User: How does this antibody Fv sit on its target, an EthD domain-containing protein from Actinomycetota?

Target sequence: MPKGVMVIQTSPSDPSREDEFNEWYSNTHLPEVCEVPGIVAARRYRVLDDTDPARHSYLAIYELEADDLTATLKELRARTASGQIGLSDTLRLDPPPSIAIYELLE

Starting design: VH: QVQLKESGPGLVAPSQSLSITCTVSGFEIYSSAWHWVRQPPGKGLEWLGVILGDTNTYYNSALMSRVSISKDNSKSQVFLKMKSLQTDDTAMYYCARGVLFLNGDPGAIDYWGQGTSVTVSS VL: QAVVTQESALTTSPGETVTLTCRSSTGAETKKQNVNWVQEKPDHLFTGLIGGHFDRVPGVPARFSGSLIGDKAALTITGAQTEDEAIYFCALYLDNELVFGGGTKLTVL

The two are predicted to dock like this:
């Protein structure tokens, strides 16, 4: 079964709303993304070395397991398009979050 | 059901300004891109610009000195303003929703309003 | 300014497969796989069909699909139906601007 990770880096839109951002992300956003078939787990991380002001403050790593990872990503895009998976105005969109997707070797 | 409805003045005199409001129902507007597009009589579509996030705007470079796009997330409204209208600005004006993916990549321009007719005539 | 070119008109028959094409003046932008297809039906009824990664908008029939053919974007209607008679616009992103093609009038006889 193909396996991979989706690596997402984000920042709050306003430092004063950081707690609201983390509450939304951990308790609403992560569960909604993990409901997509083939997205089986997620963990969140905070930046440890804050010496680069261009670096995003937070990281989410989603574990992917599906017979067809392309179908998993297509479903994620569909739920985003429909608003089933929405975004909080506590999420900074300028610059946008970064997304990288990797397939497991082996 | 998601609905977009444009509301504008109908008739505008030359050299005057145009303001159109797009009211969105059934969908919050923060996480999408909001386009303005016009169609002159018997012609194709002309993109005017887009707003995404709070203040990120991009405009048709041929029109950018005359076009301003803004929005009010709390009222679910997107605004188009154009100044110095001439008769060739006569068109149907549409707002449309563009899917915006988390990484900033654009998706489909899927929901369109019914449009509002603007005639520029002395 | 870059120009986006489409066929001005095409004619097909119910049940046939028809392909509409879309190309920028340089051809480079279609390689980004971010081509929008929009349908216009009478009384200025616009609906999105295809966008981003050739994703079909929910509710759009499966007979509509997007692809790349060389330096052109393509919208294929597999088994055209009489209700598919419409004007089809493509749009491409060129330097942070969205540029529409002139539209293709599809007639289904």
């Amino acid at each position: 079964m193909p396996k991979g990770v989706m690596v997402i880096q984000t920042s709050p839109s306003d430092p004063s709303r950081e707690d609201e951002f983390n509450e939304w992300y951990s308790n609403t956003h992560l569960p909604e993304v993990c409901e997509v078939p083939g997205i089986v787990a997620a963990r969140r991380y905070r930046v440890l070395d804050d010496t680069d002001p261009a670096r995003h403050s937070y990281l989410a790593i989603y574990e992917l397991e599906a017979d067809d990872l392309t179908a998993t990503l297509k479903e994620l895009r569909a739920r985003t398009a429909s608003g089933q998976i929405g975004l909080s105005d506590t999420l900074r969109l300028d610059p946008p979050p970064s997304i990288a997707i990797y397939e497991l070797l082996e | 059901q998601v609905q977009l409805k444009e509301s504008g003045p109908g008739l505008v005199a030359p050299s005057q300004s145009l303001s159109i409001t797009c009211t969105v129902s059934g969908f919050e507007i923060y996480s999408s891109a909001w386009h303005w597009v016009r169609q002159p009589p018997g012609k194709g579509l002309e993109w005017l610009g887009v707003i995404l996030g709070d203040t990120n705007t991009y405009y048709n470079s041929a029109l950018m000195s005359r076009v301003s796009i803004s929005k009010d997330n709390s009222k679910s409204q997107v605004f188009l303003k154009m100044k110095s209208l001439q008769t060739d600005d006569t068109a149907m004006y549409y707002c449309a929703r563009g899917v915006l993916f988390l990484n900033g990549d654009p998706g489909a321009i899927d929901y369109w309003g019914q449009g509002t007719s603007v005639t520029v005539s002395s | 300014q870059a120009v986006v070119t489409q066929e001005s008109a095409l004619t097909t028959s119910p049940g046939e497969t028809v392909t509409l094409t879309c190309r920028s003046s340089t051809g480079a932008e279609t390689k980004k796989q971010n081509v929008n297809w929009v349908q216009e039906k009478p009384d200025h009824l616009f609906t999105g069909l295809i966008g981003g990664h050739f994703d079909r908008v929910p509710g759009v029939p499966a007979r509509f699909s997007g692809s790349l053919i060389g330096d052109k974007a393509a919208l294929t209607i597999t088994g055209a139906q009489t209700e598919d008679e419409a004007i089809y616009f493509c749009a491409l992103y060129l330097d942070n601007e969205l540029v529409f093609g002139g539209g293709t009038k599809l007639t289904v006889l």

Expert: Every verdict on binding here comes from a computed assessment of the interface, and the structures too are predicted, not measured. HC and LC mark the binder's heavy and light chains, each numbered sequentially.

HC F27, Y30 and S31 in CDR-H1 lie along the target loop running from G83 to L93, with HC Y30 hydrogen bonding to the L91 backbone. HC N56 in CDR-H2 meets target D94. In CDR-H3, HC R97 and V99 engage target A81, HC F101 rests on target R77, HC L102 touches target L87 and I99, and HC N103 also reaches I99. From CDR-L2, LC H53 leans on target R77 and LC D55 forms a salt bridge with it.

User: Each step is compared with the parent, the best design so far. What does LC H53M do?

Expert: It is predicted to be neutral, so the parent stays. The histidine lies against R77 on a target helix, whereas methionine only grazes it. That contact seems to count for little in this parent.

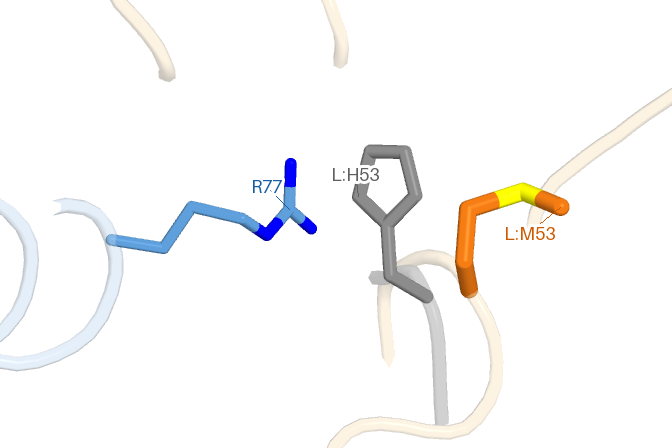
LC H53M beside target R77, with the old side chain in gray, the new one in orange and the target in blue. Only one of the repeated predictions is pictured each time, with dashes for its possible hydrogen bonds; the discussion ignores those that don't recur across predictions.

User: And HC N103D?

Expert: Predicted affinity holds level, and the mutation is not kept. Aspartate is about the size of asparagine and touches the same strand residue, target I99. Elsewhere, HC N56 loses contact with target D94, at no evident cost.

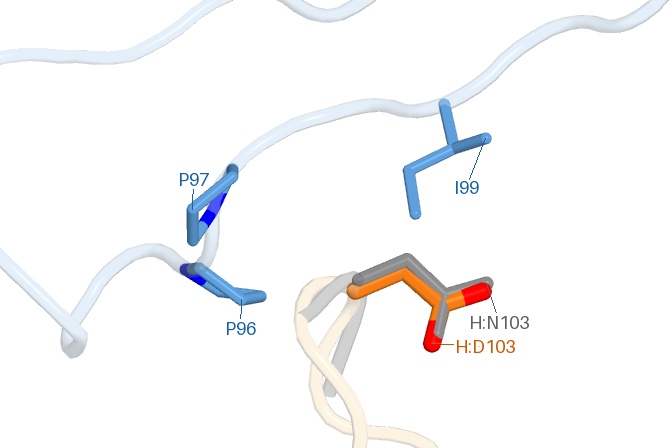
HC N103D with target P96, P97 and I99.

User: What happens with HC S31L?

Expert: Predicted affinity falls, so serine stays. It sits against target L87, but the leucine mutant cannot be placed reliably, leaving no new contacts to interpret. There may be too little room beside the target loop for a larger side chain.

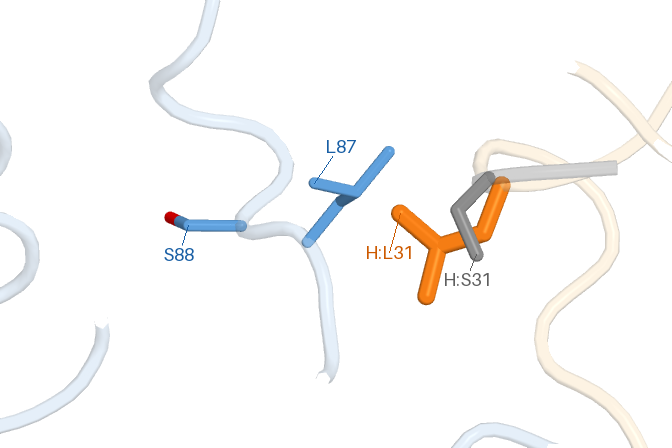
HC S31L near target L87 and S88.

User: How does HC N56I fare?

Expert: It brings a predicted gain and becomes the parent. Asparagine touches only target D94, while isoleucine also reaches L93, plausibly because a branched hydrocarbon suits a neighboring leucine better than an amide does. Elsewhere, HC F27 picks up target S82, and HC L102 leaves target L87.

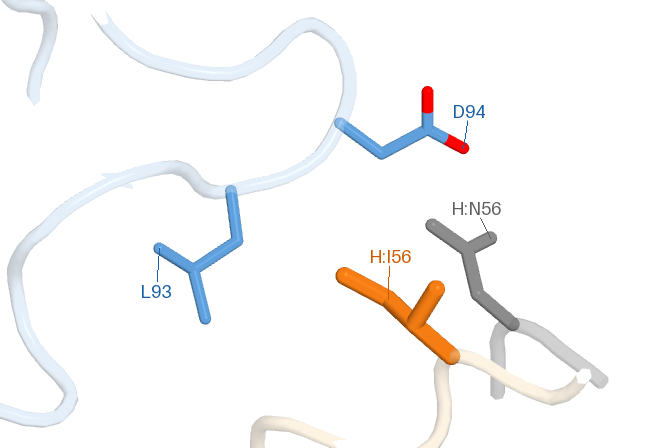
HC N56I with target L93 and D94.

User: With that isoleucine in place, what about HC F101W?

Expert: This is predicted to be neutral and is not carried forward. In this parent the phenylalanine lies across target R77 and T80, and tryptophan covers the same residues. The larger ring appears to fit without finding anything more to hold.

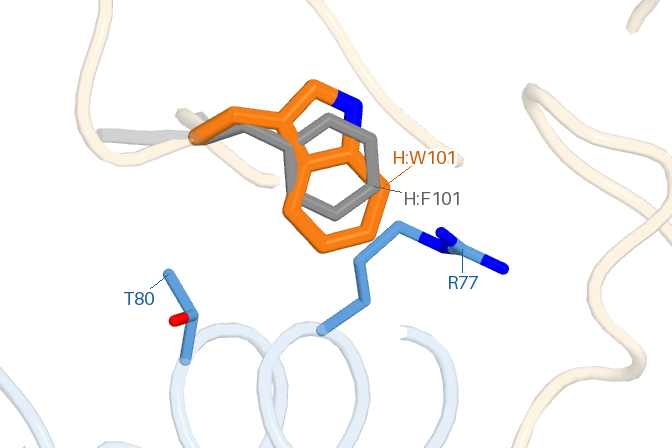
HC F101W with target R77 and T80.

User: What does HC L102A do?

Expert: It gives a predicted loss, and leucine stays. The leucine now touches target H29, whereas alanine just brushes P97. A methyl group probably leaves empty the space that leucine fills, and an added contact between LC D55 and target R77 does not compensate.

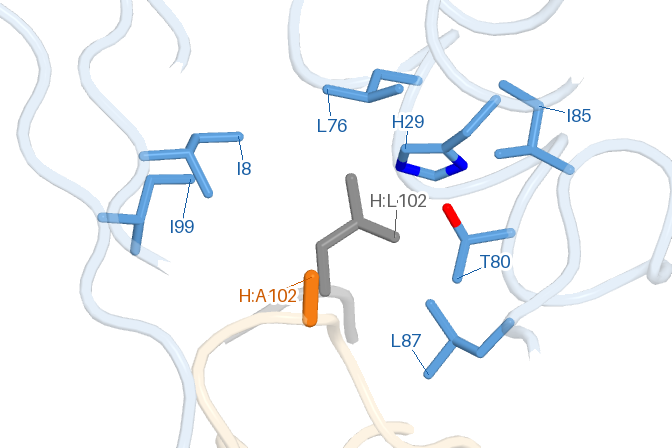
HC L102A amid target I8, H29, L76, T80, I85, L87 and I99.

User: And HC F101Y?

Expert: Predicted affinity is essentially unchanged, so the parent stands. Tyrosine keeps the contacts with target R77 and T80, though HC F27 slips off target S82. All three aromatic rings seem to serve, perhaps because a flat face lies well against arginine's long side chain.

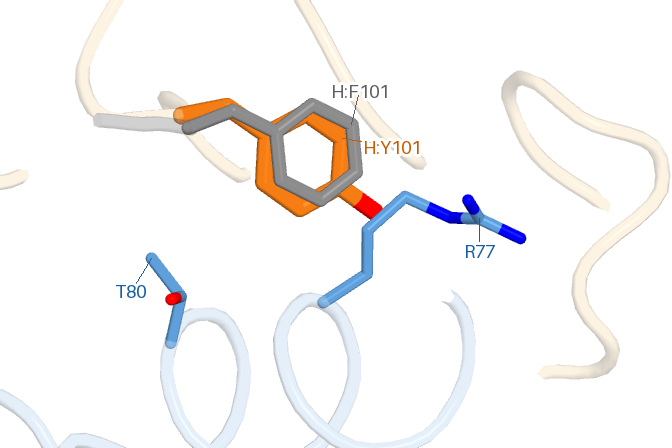
HC F101Y with target R77 and T80.

User: What comes of HC Y30N?

Expert: It is predicted to be deleterious and is dropped. Tyrosine spans target L87, S88 and D89 in this parent, and asparagine retains only D89. HC S31 gains target G86, and HC D54 gains target D89 and a salt bridge to target R17, but these apparently cannot replace the ring's coverage of the loop.

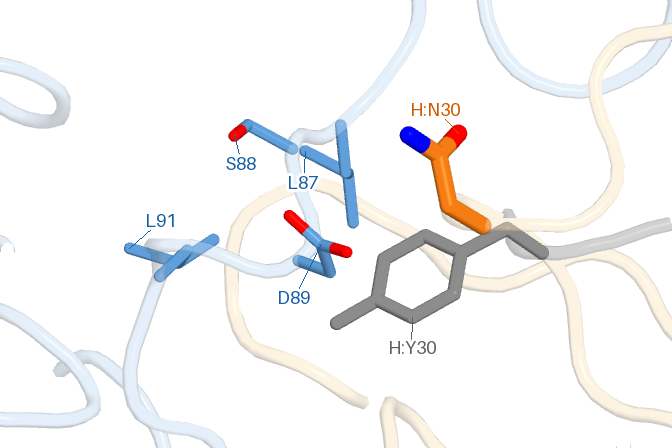
HC Y30N beside target L87, S88, D89 and L91.

User: How about HC Y30F?

Expert: Predicted affinity rises, and this becomes the parent, with HC N56I retained. Phenylalanine covers target L87, S88 and D89 just as tyrosine does, so local contacts do not explain the gain, although HC L102 newly meets target I8 and P97. Together with the asparagine result, this suggests that the ring matters and the hydroxyl is dispensable.

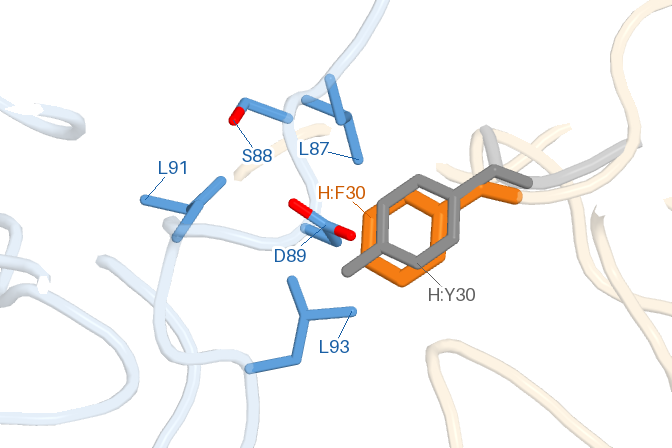
HC Y30F beside target L87, S88, D89, L91 and L93.

User: What does LC H53M do in this parent?

Expert: Here it is a predicted loss, so histidine stays. Both side chains rest on target R77, and the contacts do not account for the difference. A mutation that is neutral in one background need not be neutral in another.

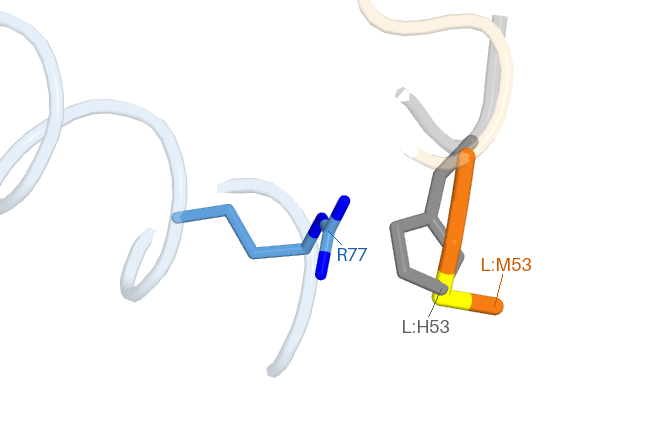
LC H53M next to target R77.

User: And HC F101T?

Expert: Predicted affinity falls sharply, and the parent is unchanged. Phenylalanine covers target R77 and T80, while threonine makes no lasting contact with the target, probably being too short to reach the helix. Next door, HC L102 trades target P97 for L76.

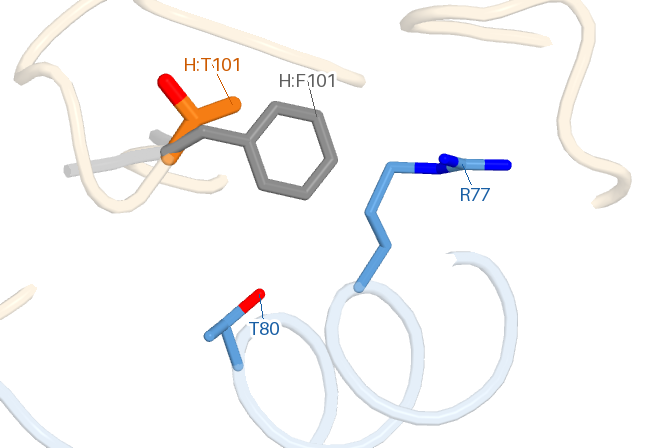
HC F101T with target R77 and T80.

User: What about HC L102Y?

Expert: That is a large predicted loss, so leucine remains. It touches target I8 and P97. Tyrosine keeps both, adds H29, L87 and L91, and hydrogen bonds to H29. The extra contacts do not explain the loss, but a rigid ring with a polar tip may crowd this mostly nonpolar pocket.

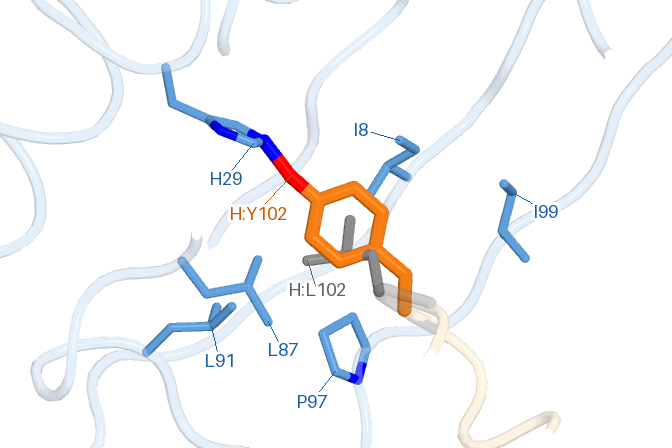
HC L102Y among target I8, H29, L87, L91, P97 and I99.

User: How does LC D55E fare?

Expert: It is predicted to be strongly deleterious and is not kept. Glutamate preserves aspartate's salt bridge to target R77 and also lies against that residue, so no lost contact explains the result. The extra methylene might force a less comfortable geometry on the pair.

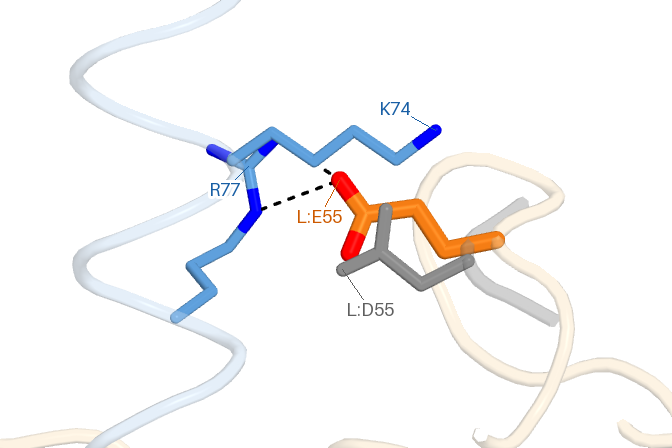
LC D55E near target K74 and R77.

User: What happens with HC L100A?

Expert: Predicted affinity falls steeply, so the leucine stays. In this parent it rests against target L87, while the alanine mutant yields no trustworthy arrangement to inspect. The leucine may supply hydrophobic contact, support the shape of CDR-H3, or both.

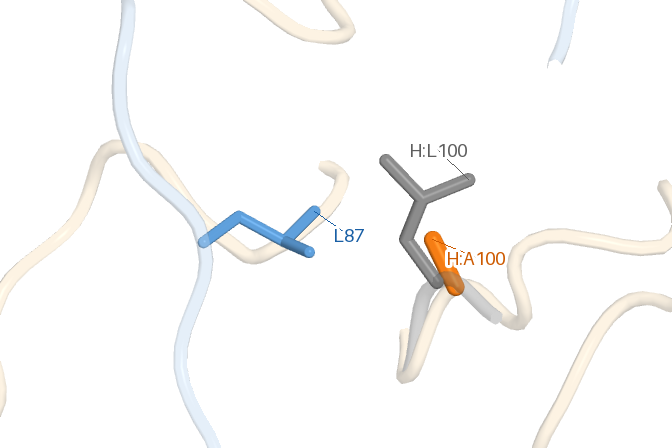
HC L100A near target L87.

User: And HC L102I?

Expert: It is predicted to be beneficial and joins HC Y30F and N56I in the new parent. Leucine touches target I8 and P97, while isoleucine gives up I8, keeps P97 and reaches L87 and L91. The isomers differ in where they branch, so shape is the likely cause. Given the losses with alanine and tyrosine, the pocket seems to prefer a medium-sized aliphatic side chain.

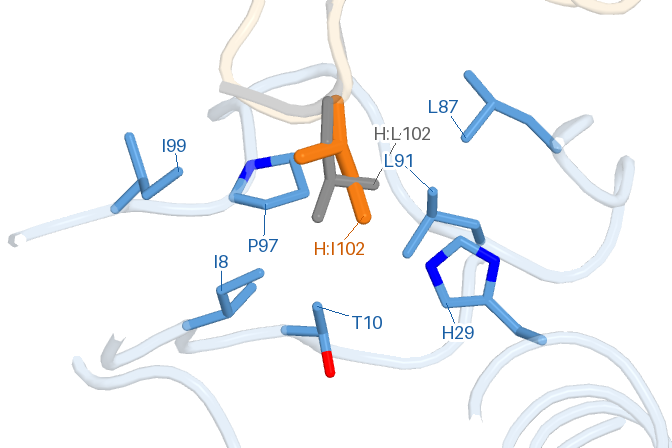
HC L102I among target I8, T10, H29, L87, L91, P97 and I99.

User: What does HC N103D do next to that isoleucine?

Expert: Predicted affinity now falls, and asparagine stays. Both residues touch target I99, but in the mutant LC H53 loses target R77. A charge beside a hydrophobic residue could be costly, yet the same mutation is neutral in the starting design, so any penalty seems to depend on the background.

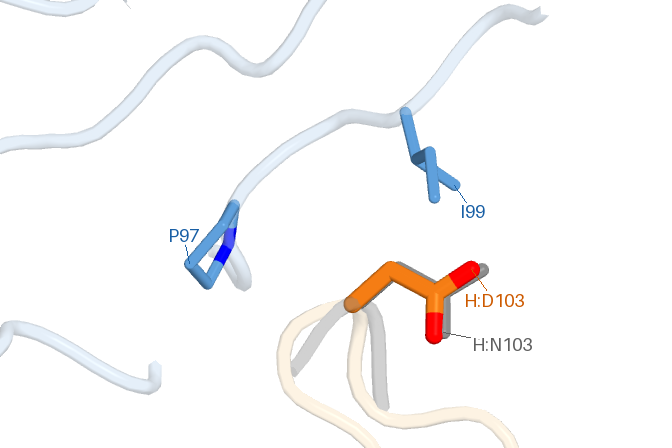
HC N103D with target P97 and I99.

User: And HC F101T in this parent?

Expert: Again there is a large predicted loss, and phenylalanine is kept. Its ring lies on target R77 and T80, whereas the placement of the threonine mutant is too uncertain to describe. Seeing this in two parents strengthens the inference that the position needs a large ring.

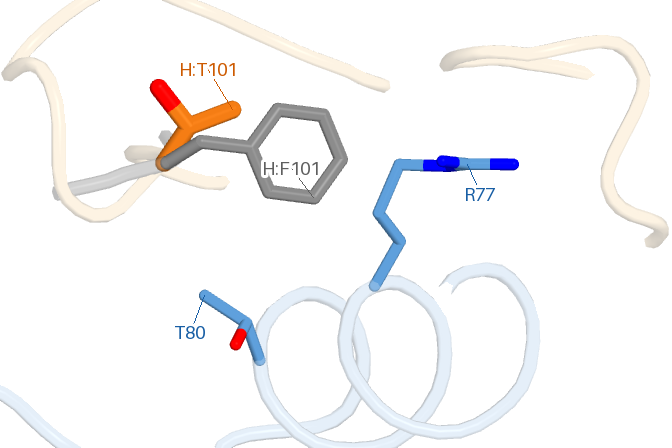
HC F101T near target R77 and T80.

User: Which design is best overall?

Expert: The one with HC Y30F + N56I + L102I. Its predicted affinity is far above that of the starting design, and its interface is modelled with confidence.

Final design: VH: QVQLKESGPGLVAPSQSLSITCTVSGFEIFSSAWHWVRQPPGKGLEWLGVILGDTITYYNSALMSRVSISKDNSKSQVFLKMKSLQTDDTAMYYCARGVLFINGDPGAIDYWGQGTSVTVSS VL: QAVVTQESALTTSPGETVTLTCRSSTGAETKKQNVNWVQEKPDHLFTGLIGGHFDRVPGVPARFSGSLIGDKAALTITGAQTEDEAIYFCALYLDNELVFGGGTKLTVL

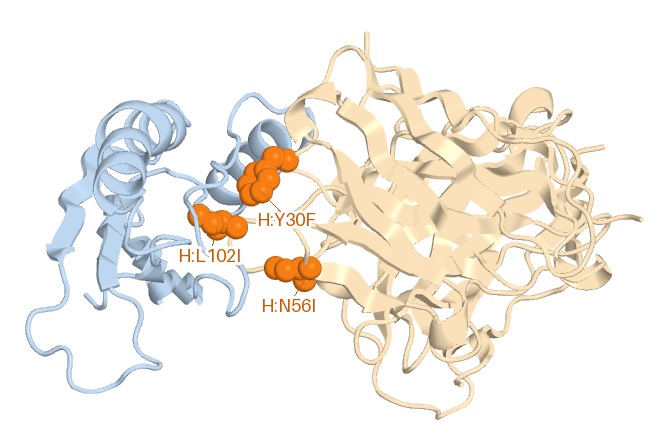
The whole final complex, with the target in pale blue, the binder in pale orange and the side chains that differ from the start as orange spheres.

User: What does this target want from a binder?

Expert: The predictions favor nonpolar side chains of the right shape along the target loop from L87 to P97. That means phenylalanine at HC 30 over L87, S88 and D89, isoleucine at HC 56 against L93 and D94, and isoleucine at HC 102 among L87, L91 and P97. They also favor keeping leucine at HC 100 and a small serine at HC 31, which hydrogen bonds to the target L87 backbone in the final model.

On the target helix, they favor an aromatic ring at HC 101 over R77 and T80, with histidine at LC 53 and aspartate at LC 55 also engaging R77. HC F27, R97 and V99 meet target A81 to G83, but no step tests them.

The predictions argue against shrinking HC 30, 100, 101 or 102, and against leucine at HC 31, tyrosine at HC 102 or glutamate at LC 55. LC H53M and HC N103D are neutral at best. Throughout, fit appears to matter more than adding contacts.